# Designing a minibinder against an archaeal flavodoxin domain-containing protein

The target is a flavodoxin domain-containing protein from Archaea, and the sequence shown may be one domain of it.

Target sequence: MRVLLAFGTKYGSTEKVAIRMAEVMRSKGSEVVVMDLRQRRKVDLSEYDMVVLGSGIIVGSWTKEAKKFIEDHKKDLVRKKVALFVCCGNMLVDPSKESEYRKLYLEDIASKAGIDGPVPMGLFGGEIDFSKYSFLTKAVLSGVGAKKVWEEKGISLDRPYDFRDWPAIERWASSLVEGD

Starting binder, 63 residues: MTEEEREELYSEIDLLLEFLDWAEERGMISPRDAKRFKSMARRTTNLEQIFALIDEAVRVVYQ

Predicted starting complex, target first:
């Protein structure tokens, strides 16, 4: 199986996830091309059996580059085997709202893109690294009360904090290419 | 200002414009206020201005 793994990221957390997913899928015999959508390279989707498309969540949405990729390839994506994933900080703040995040960041995205049929959807955590964040991102995190929740959980903001469930990420990636 | 500061200014403006679109779509800010903040953001010329504008916009959205 030949897979395009394309992702949007602002601060690099989702890139690490994409690289690990590619390693897992390659270990299962797939040929995987990893594409950082910030590079804005042209791509021919007809060369791939599957498209795995992911994004970090920035100010409540997919990255600009990832949204543009969907729009630019909308006609081709509706004919492709597609899987979607997101890495979002909301899972650290309130994991009990997983169904809401899944609807907002995965199901609604697939629906607006016109992607029909079964679409595997991965919802994952990310890495918090305040030293990398824009002023806007910091202001939003304060405004939604995220810092208070993190203090209650004993999480320090003076260094990176990784809350990705790497075994879950690996299992999801493996499931995309099993039975191939 | 330095080239790094100019790049940061444009990045923060772009992010604020995206945040305002997102907030307006969800009914968290009025169309009038979103339009006002976008106009002000496009006219900022330094980091102090955009940071102050971001603080005000976030306060309005989450009040």
């Amino acid at each position: 199986m030949r897979v395009l793994l394309a992702f949007g990221t602002k601060y690099g957390s989702t890139e690490k996830v994409a690289i690990r997913m590619a390693e897992v899928m390659r270990s299962k015999g797939s040929e995987v091309v990893v594409m950082d959508l910030r590079q804005r390279r042209k791509v021919d989707l007809s060369e791939y059996d599957m498209v795995v498309l992911g994004s970090g969540i920035i100010v409540g949405s997919w990255t600009k580059e990832a949204k543009k990729f969907i729009e630019d390839h909308k006609k081709d994506l509706v004919r492709k085997k597609v899987a979607l994933f997101v890495c979002c900080g909301n899972m650290l703040v309130d994991p009990s709202k997983e169904s809401e995040y899944r609807k907002l960041y995965l199901e609604d995205i697939a629906s607006k893109a016109g992607i029909d049929g079964p679409v595997p959807m991965g919802l994952f955590g990310g890495e918090i690294d305040f030293s990398k964040y824009s002023f806007l991102t910091k202001a939003v995190l304060s405004g939604v009360g995220a810092k208070k929740v993190w203090e209650e959980k004993g999480i320090s903001l003076d260094r990176p904090y990784d809350f990705r469930d790497w075994p879950a990420i690996e299992r999801w990636a493996s499931s995309l290419v099993e039975g191939d | 200002m330095t080239e790094e500061e100019r790049e940061e200014l444009y990045s923060e403006i772009d992010l604020l414009l995206e945040f305002l679109d997102w907030a307006e779509e969800r009914g968290m800010i009025s169309p009038r206020d979103a339009k006002r903040f976008k106009s002000m953001a496009r006219r900022t010329t330094n980091l102090e201005q955009i940071f102050a504008l971001i603080d005000e916009a976030v306060r309005v959205v989450y009040q």

The site included a helical stretch of the target bearing Phe135, Leu136, Ala139, Val140, Gly143 and Val144, with Ser134 just before it. Nearby lay the target's Val59–Ser61 loop and its Lys10, Lys64, Lys67 and Lys112. The binder faced this surface with its first and third helices.

All structures and binding outcomes here were computed, and none was measured in a laboratory.

## Trial 1: E18L, F51I and D55Y

In the starting binder, Glu18 lay against the target's Lys64, while Phe51 and Asp55 touched its Phe135. The predicted affinity conferred by E18L, F51I and D55Y fell far below that of the start. No reliable arrangement of the complex emerged. Removing two acids near a lysine-rich site may have hurt, but the three effects could not be separated.

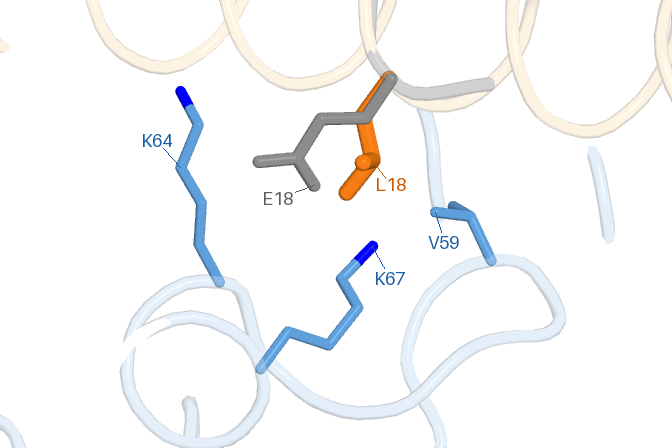
E18L laid onto the earlier design's pose near target Val59, Lys64 and Lys67, with the old side chain gray, the new one orange and target residues blue. These views use one predicted model apiece and draw its polar contacts as dashes; the text goes by what most predictions agree on, which may be fewer bonds.

## Trial 2: F19M, I54L and Y62F

The binder's Phe19 touched target Val59, Leu136 and Val140, its Ile54 met Phe135 and Leu136, and its Tyr62 covered Val140, Gly143 and Val144. According to the prediction, the variant with F19M, I54L and Y62F bound far worse than the best design so far. Its placement was uncertain. All three replacements were hydrophobic, which suggested that shape mattered as well.

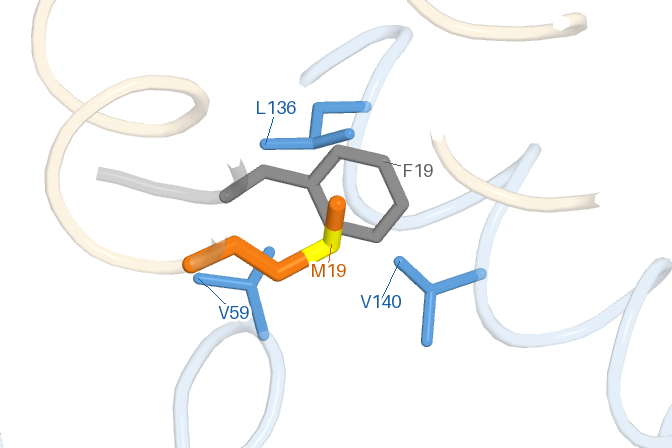
F19M with target Val59, Leu136 and Val140.

## Trial 3: L16I, W22M and V58K

On the binder, Leu16 grazed target Leu136, Trp22 lay against Gly60 and hydrogen-bonded to its backbone, and Val58 met Ala139 and Val140. The computed verdict on L16I, W22M and V58K was a greatly impaired binder.

It docked differently, with Ile16 against target Leu136, Met22 on Val140, Gly143 and Val144, and Lys58 beside Phe135. A charge on the hydrophobic face at position 58 may have encouraged the move, as may the lost tryptophan bond.

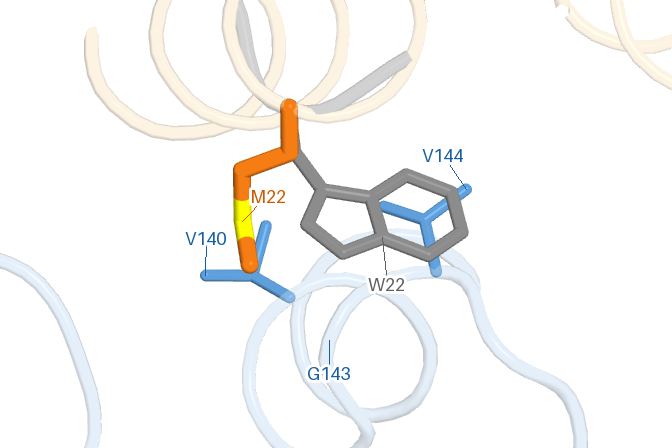
W22M with target Val140, Gly143 and Val144, the old binder laid onto the new pose.

## Trial 4: F19N

F19N alone replaced the binder ring that touched target Val59, Leu136 and Val140. The prediction placed it far below the best design so far, and no convincing complex was found. A small polar amide probably could not cover those hydrocarbon side chains as phenylalanine had.

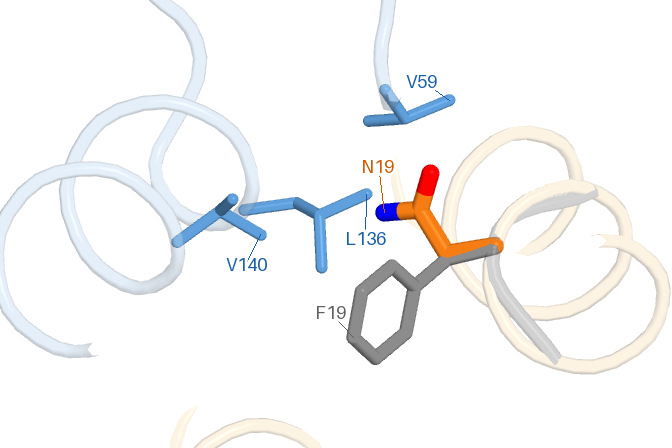
F19N laid onto the earlier design's pose, with target Val59, Leu136 and Val140.

## Trial 5: E12L, L15Y and Y62F

The binder's Glu12 touched target Ser134 and Phe135 and hydrogen-bonded to the backbone of Phe135 and Leu136. Its Leu15 met Leu136, and its Tyr62 covered Val140, Gly143 and Val144. With E12L, L15Y and Y62F, predicted binding was greatly weakened. The binder found no dependable position. Leucine's inability to make the glutamate's hydrogen bonds was one possible cause.

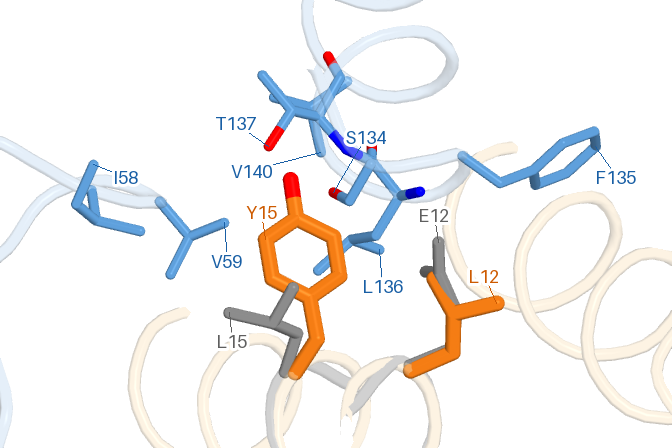
L15Y and E12L laid onto the earlier design's pose, with target residues including Ser134, Phe135 and Leu136.

## Trial 6: I54M

I54M changed a binder residue nestled against target Phe135 and Leu136. Its predicted affinity trailed that of the best design so far by a wide margin, and the docking was unresolved. Isoleucine is compact and branched near the backbone, so the longer, more flexible methionine probably fitted this spot poorly.

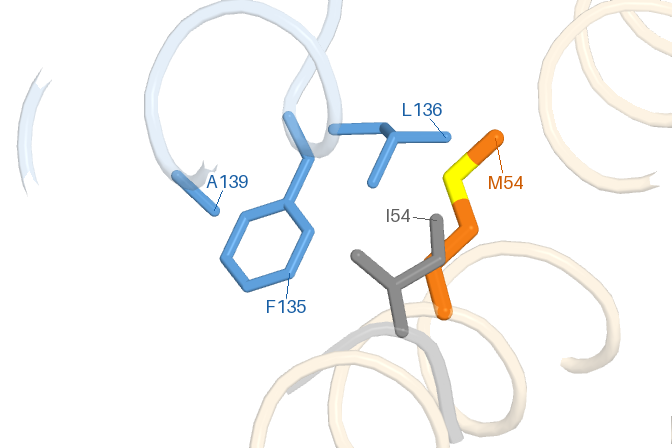
I54M with target Phe135, Leu136 and Ala139.

## Trial 7: E12V, F19D and V58I

E12V, F19D and V58I altered the binder's link to the target backbone at Phe135 and Leu136, its ring against Val59, Leu136 and Val140, and its contact with Ala139 and Val140. The variant was predicted to bind far worse than the best design so far. No trustworthy structure resulted. Burying aspartate among hydrophobic residues was probably costly, although the other changes may have contributed.

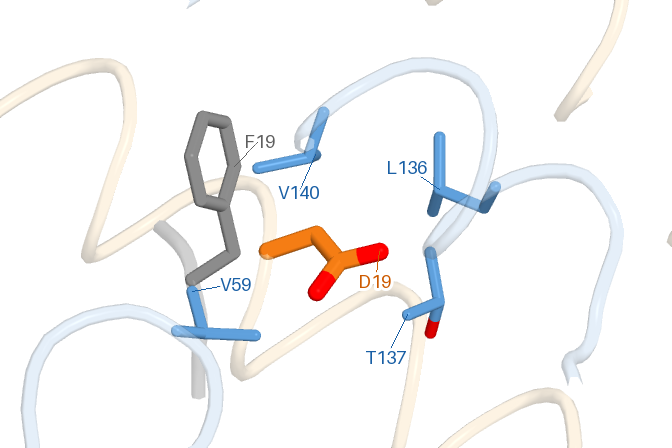
F19D with target Val59, Leu136, Thr137 and Val140.

## Trial 8: E12Q, F19Y and V58E

The same binder positions, facing the target's Phe135–Val140 stretch and Val59, received E12Q, F19Y and V58E. The computed verdict was a much poorer binder, with no settled placement. The first two changes were modest, removing a charge and adding a hydroxyl, while the third put an acid on a nonpolar contact. Any of them could have been responsible.

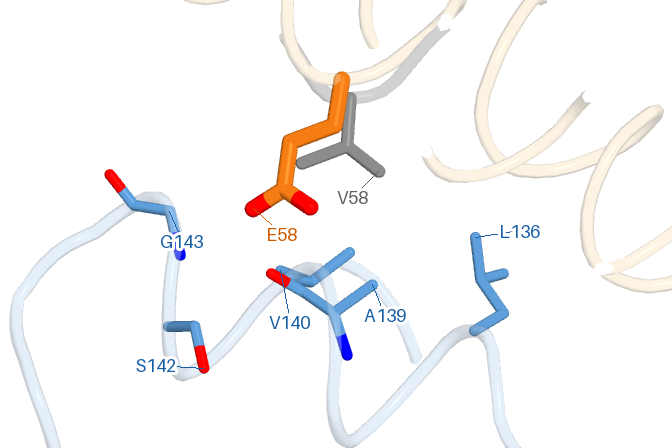
V58E laid onto the earlier design's pose, with target residues including Ala139, Val140 and Gly143.

## Trial 9: E12V

On its own, E12V replaced the binder glutamate bonded to the backbone of target Phe135 and Leu136. Modelling put it far below the best design so far and could not place it reliably. Backbone NH groups at the start of a helix lack their usual partners, and a carboxylate can cap them. Glu12 probably did this for the target, which valine could not.

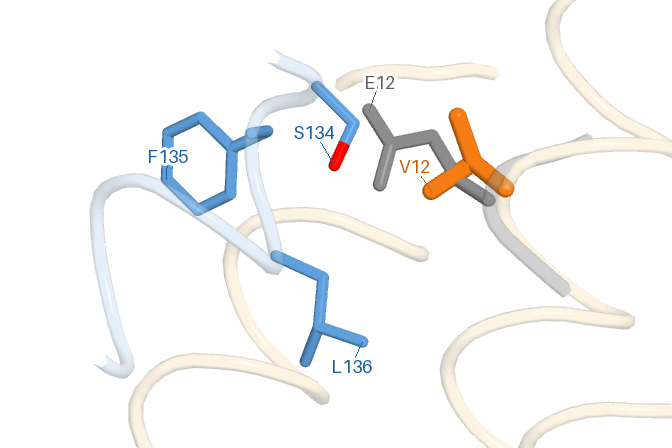
E12V laid onto the earlier design's pose, with target Ser134, Phe135 and Leu136.

## Trial 10: D14E, V58T and Y62Q

The binder's Asp14 only brushed target Lys64, while Val58 met Ala139 and Val140, and Tyr62 covered Val140, Gly143 and Val144. With D14E, V58T and Y62Q, predicted binding was about unchanged, and the starting design was kept.

Glu14 formed a salt bridge with target Lys64, and Gln62 hydrogen-bonded to the backbone of Val140. Thr58 made only light contact, and the binder's Leu15 and Glu18 lost their packing against the target. New polar bonds may have offset the looser fit.

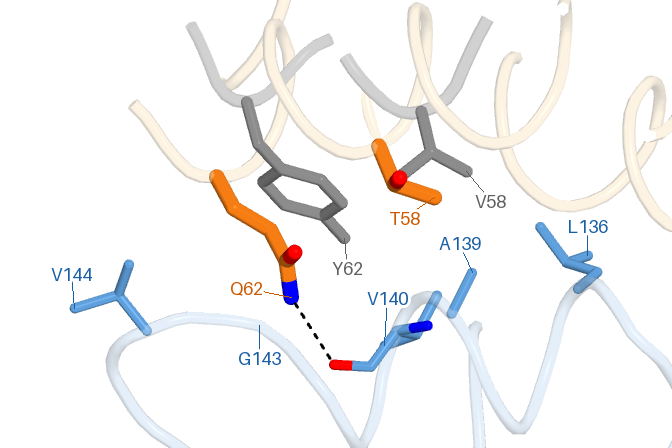
Y62Q and V58T with target Leu136, Ala139, Val140, Gly143 and Val144.

## Trial 11: E12L

E12L alone put a larger hydrophobic residue than valine in place of the binder's Glu12, beside target Ser134, Phe135 and Leu136. Its expected affinity fell far short of the best design so far, with no credible docking. Extra nonpolar surface apparently could not replace the backbone hydrogen bonds.

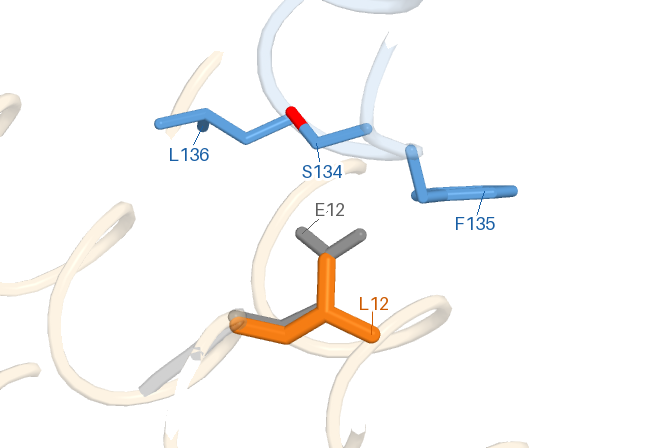
E12L laid onto the earlier design's pose, with target Ser134, Phe135 and Leu136.

## Trial 12: F51N

F51N replaced the binder ring that rested against target Phe135. According to the prediction, this variant bound better, and it became the best design so far. Asn51 still touched Phe135, so the contacts at this position did not explain the gain. An aromatic partner was evidently unnecessary here.

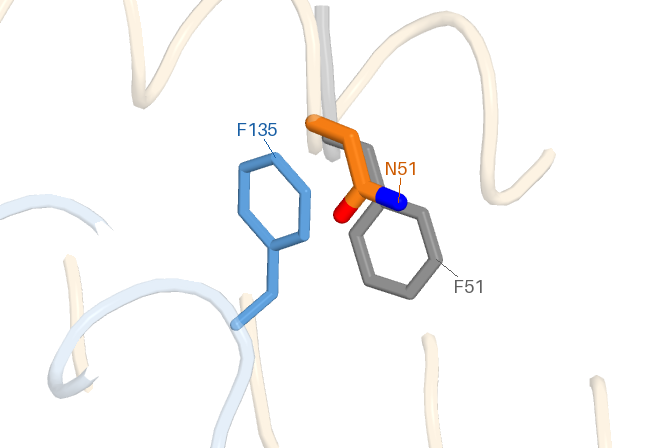
F51N with target Phe135.

## Trial 13: L15E, E18D and W22N

In the binder carrying F51N, Leu15 touched target Leu136, Glu18 now formed a salt bridge with Lys10, and Trp22 lay against Gly60. The computed verdict on L15E, E18D and W22N was an improved binder, and all three were carried forward with F51N.

Glu15 kept the contact with target Leu136, paired with Lys10 and hydrogen-bonded to Ser134. Asp18 touched Lys64 and formed a salt bridge with Lys67, while Asn22 hydrogen-bonded to Ser61 and Lys67. The binder's unchanged Arg26 gained a bond to the target's Gly60 backbone and a contact with Leu104.

This polar network probably outweighed two lost contacts, between binder Glu12 and target Ser134 and between binder Phe19 and target Val59. No single change could be credited.

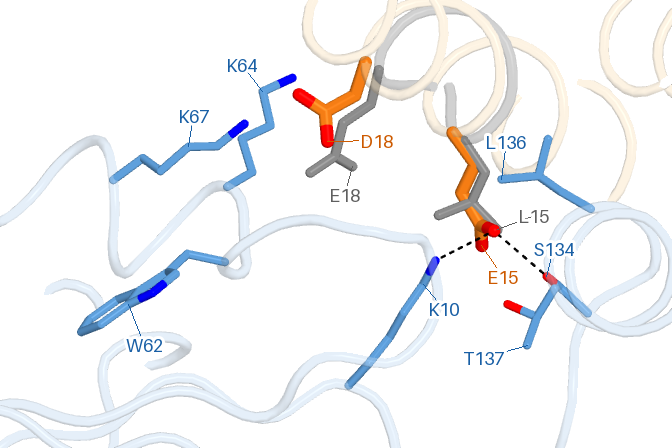
L15E and E18D with target residues including Lys10, Lys64, Lys67, Ser134 and Leu136.

## Trial 14: E12M, D18E and F19V

The binder's Glu12 bonded to the target backbone at Phe135 and Leu136, Asp18 met Lys64 and Lys67, and Phe19 touched Leu136 and Val140. The prediction placed E12M, D18E and F19V far below the best design so far.

Met12 made no lasting contact. Glu18 bonded to the backbone of target Lys64 but lacked the Lys67 salt bridge, and Val19 touched Val59 and Leu136 without reaching Val140. The binder's Asn22 also lost its bond to target Ser61. The losses at positions 12 and 19 fitted the earlier single changes.

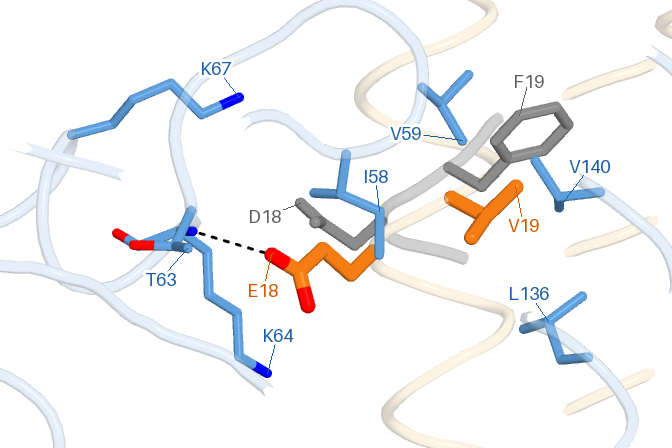
F19V and D18E with target residues including Val59, Lys64, Lys67, Leu136 and Val140.

## Trial 15: N22D, N51F and D55L

The binder's Asn22 hydrogen-bonded to target Ser61 and Lys67, while Asn51 and Asp55 touched Phe135. With N22D, N51F and D55L, predicted binding was weakened relative to the best design so far.

Phe51 and Leu55 still met target Phe135, but Asp22 merely lay against Gly60, and the binder's Arg26 lost its bond to that residue. Despite a new salt bridge from binder Asp18 to target Lys64, the disrupted loop bonds may have been costly, as may the reversal of F51N.

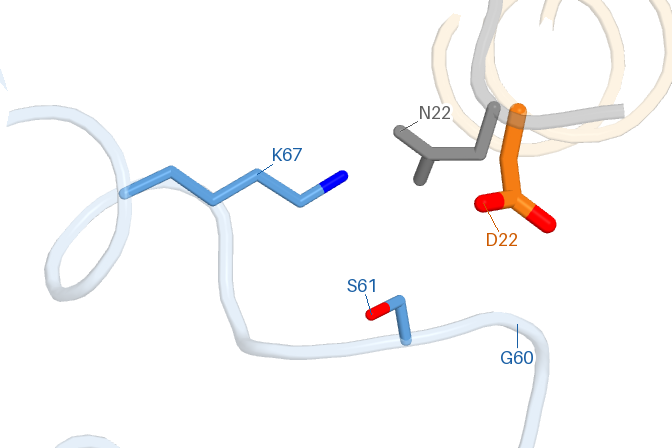
N22D with target Gly60, Ser61 and Lys67.

## Trial 16: D18L, R26L and Y62M

On the binder, Asp18 met target Lys64 and Lys67, Arg26 reached Gly60 and Leu104, and Tyr62 covered Val140, Gly143 and Val144. The predicted affinity conferred by D18L, R26L and Y62M was far below that of the best design so far.

The binder shifted. Leu18 only grazed target Lys64, Leu26 made no consistent contact, and Met62 kept just Val140 and Val144. The binder's Asn22 also parted from target Ser61, and its Glu15 from Leu136. Removing two charged anchors probably loosened the whole network.

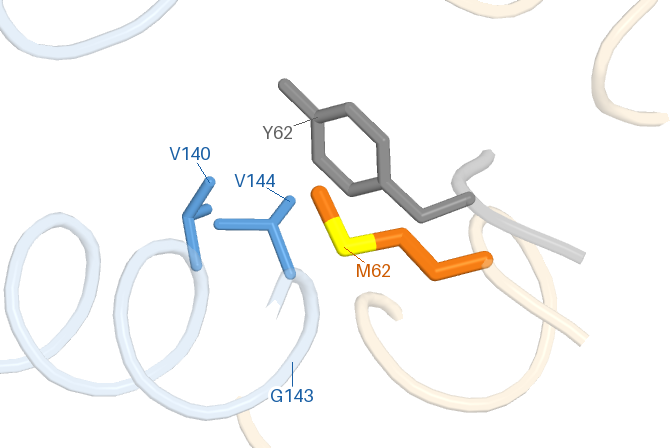
Y62M with target Val140, Gly143 and Val144.

## Trial 17: N22H

N22H alone replaced the binder amide bonded to target Ser61 and Lys67. The variant was predicted to bind worse than the best design so far. His22 rested against target Gly60 and Ser61 without either hydrogen bond, and the binder's Arg26 again lost its bond to Gly60. Since neither histidine nor aspartate preserved these bonds, asparagine's particular geometry and hydrogen-bonding groups probably mattered.

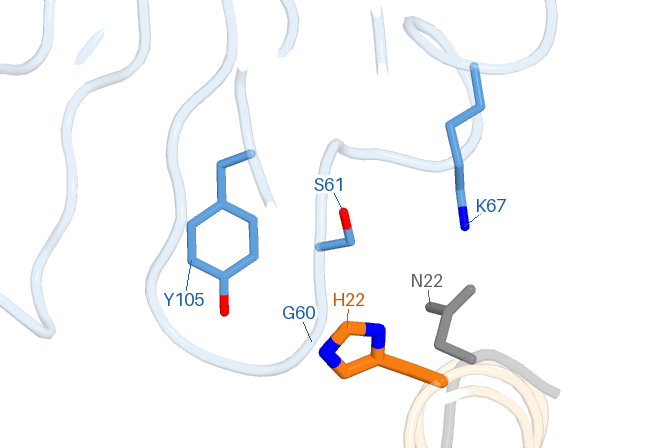
N22H with target Gly60, Ser61, Lys67 and Tyr105.

## The final design

The best design overall came from trial 13 and carried L15E, E18D, W22N and F51N. It was predicted to bind far better than the start, with a confidently modelled interface.

Final binder: MTEEEREELYSEIDELLDFLDNAEERGMISPRDAKRFKSMARRTTNLEQINALIDEAVRVVYQ

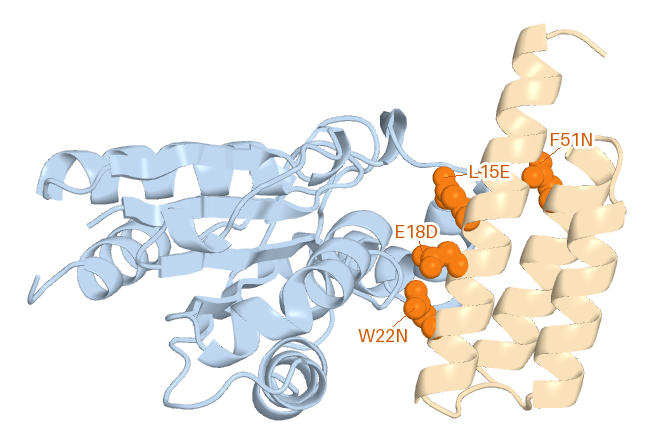
The whole final complex, with the target pale blue, the binder pale orange and side chains that differ from the start as orange spheres.

## What this target wants from a binder

The predictions favored glutamate at binder position 12, bonded to the backbone of target Phe135 and Leu136. They also favored a closely fitted hydrophobic center, with binder Phe19 against target Leu136 and Val140, and binder Ile54 against Phe135 and Leu136. Every variant that changed one of these three residues fared far worse, and each position was tested alone.

The binder's Val58 and Tyr62 extended this surface across target Ala139 to Val144, though threonine and glutamine were tolerated there alongside D14E. At binder position 51, asparagine was preferred to phenylalanine.

Around that center, the predictions favored polar partners. The binder's Glu15, Asp18 and Glu25 paired with target Lys10, Lys67 and Lys112, respectively, while its Asn22 and Arg26 bonded to the loop at Ser61 and Gly60. Of these, only position 22 was tested alone.

The predictions argued against hydrophobic residues at binder position 12, a small polar residue at 19, methionine at 54 and histidine at 22. With less certainty, because other changes accompanied them, they also disfavored a charge at 58 and leucines in place of the charged residues at 18 and 26.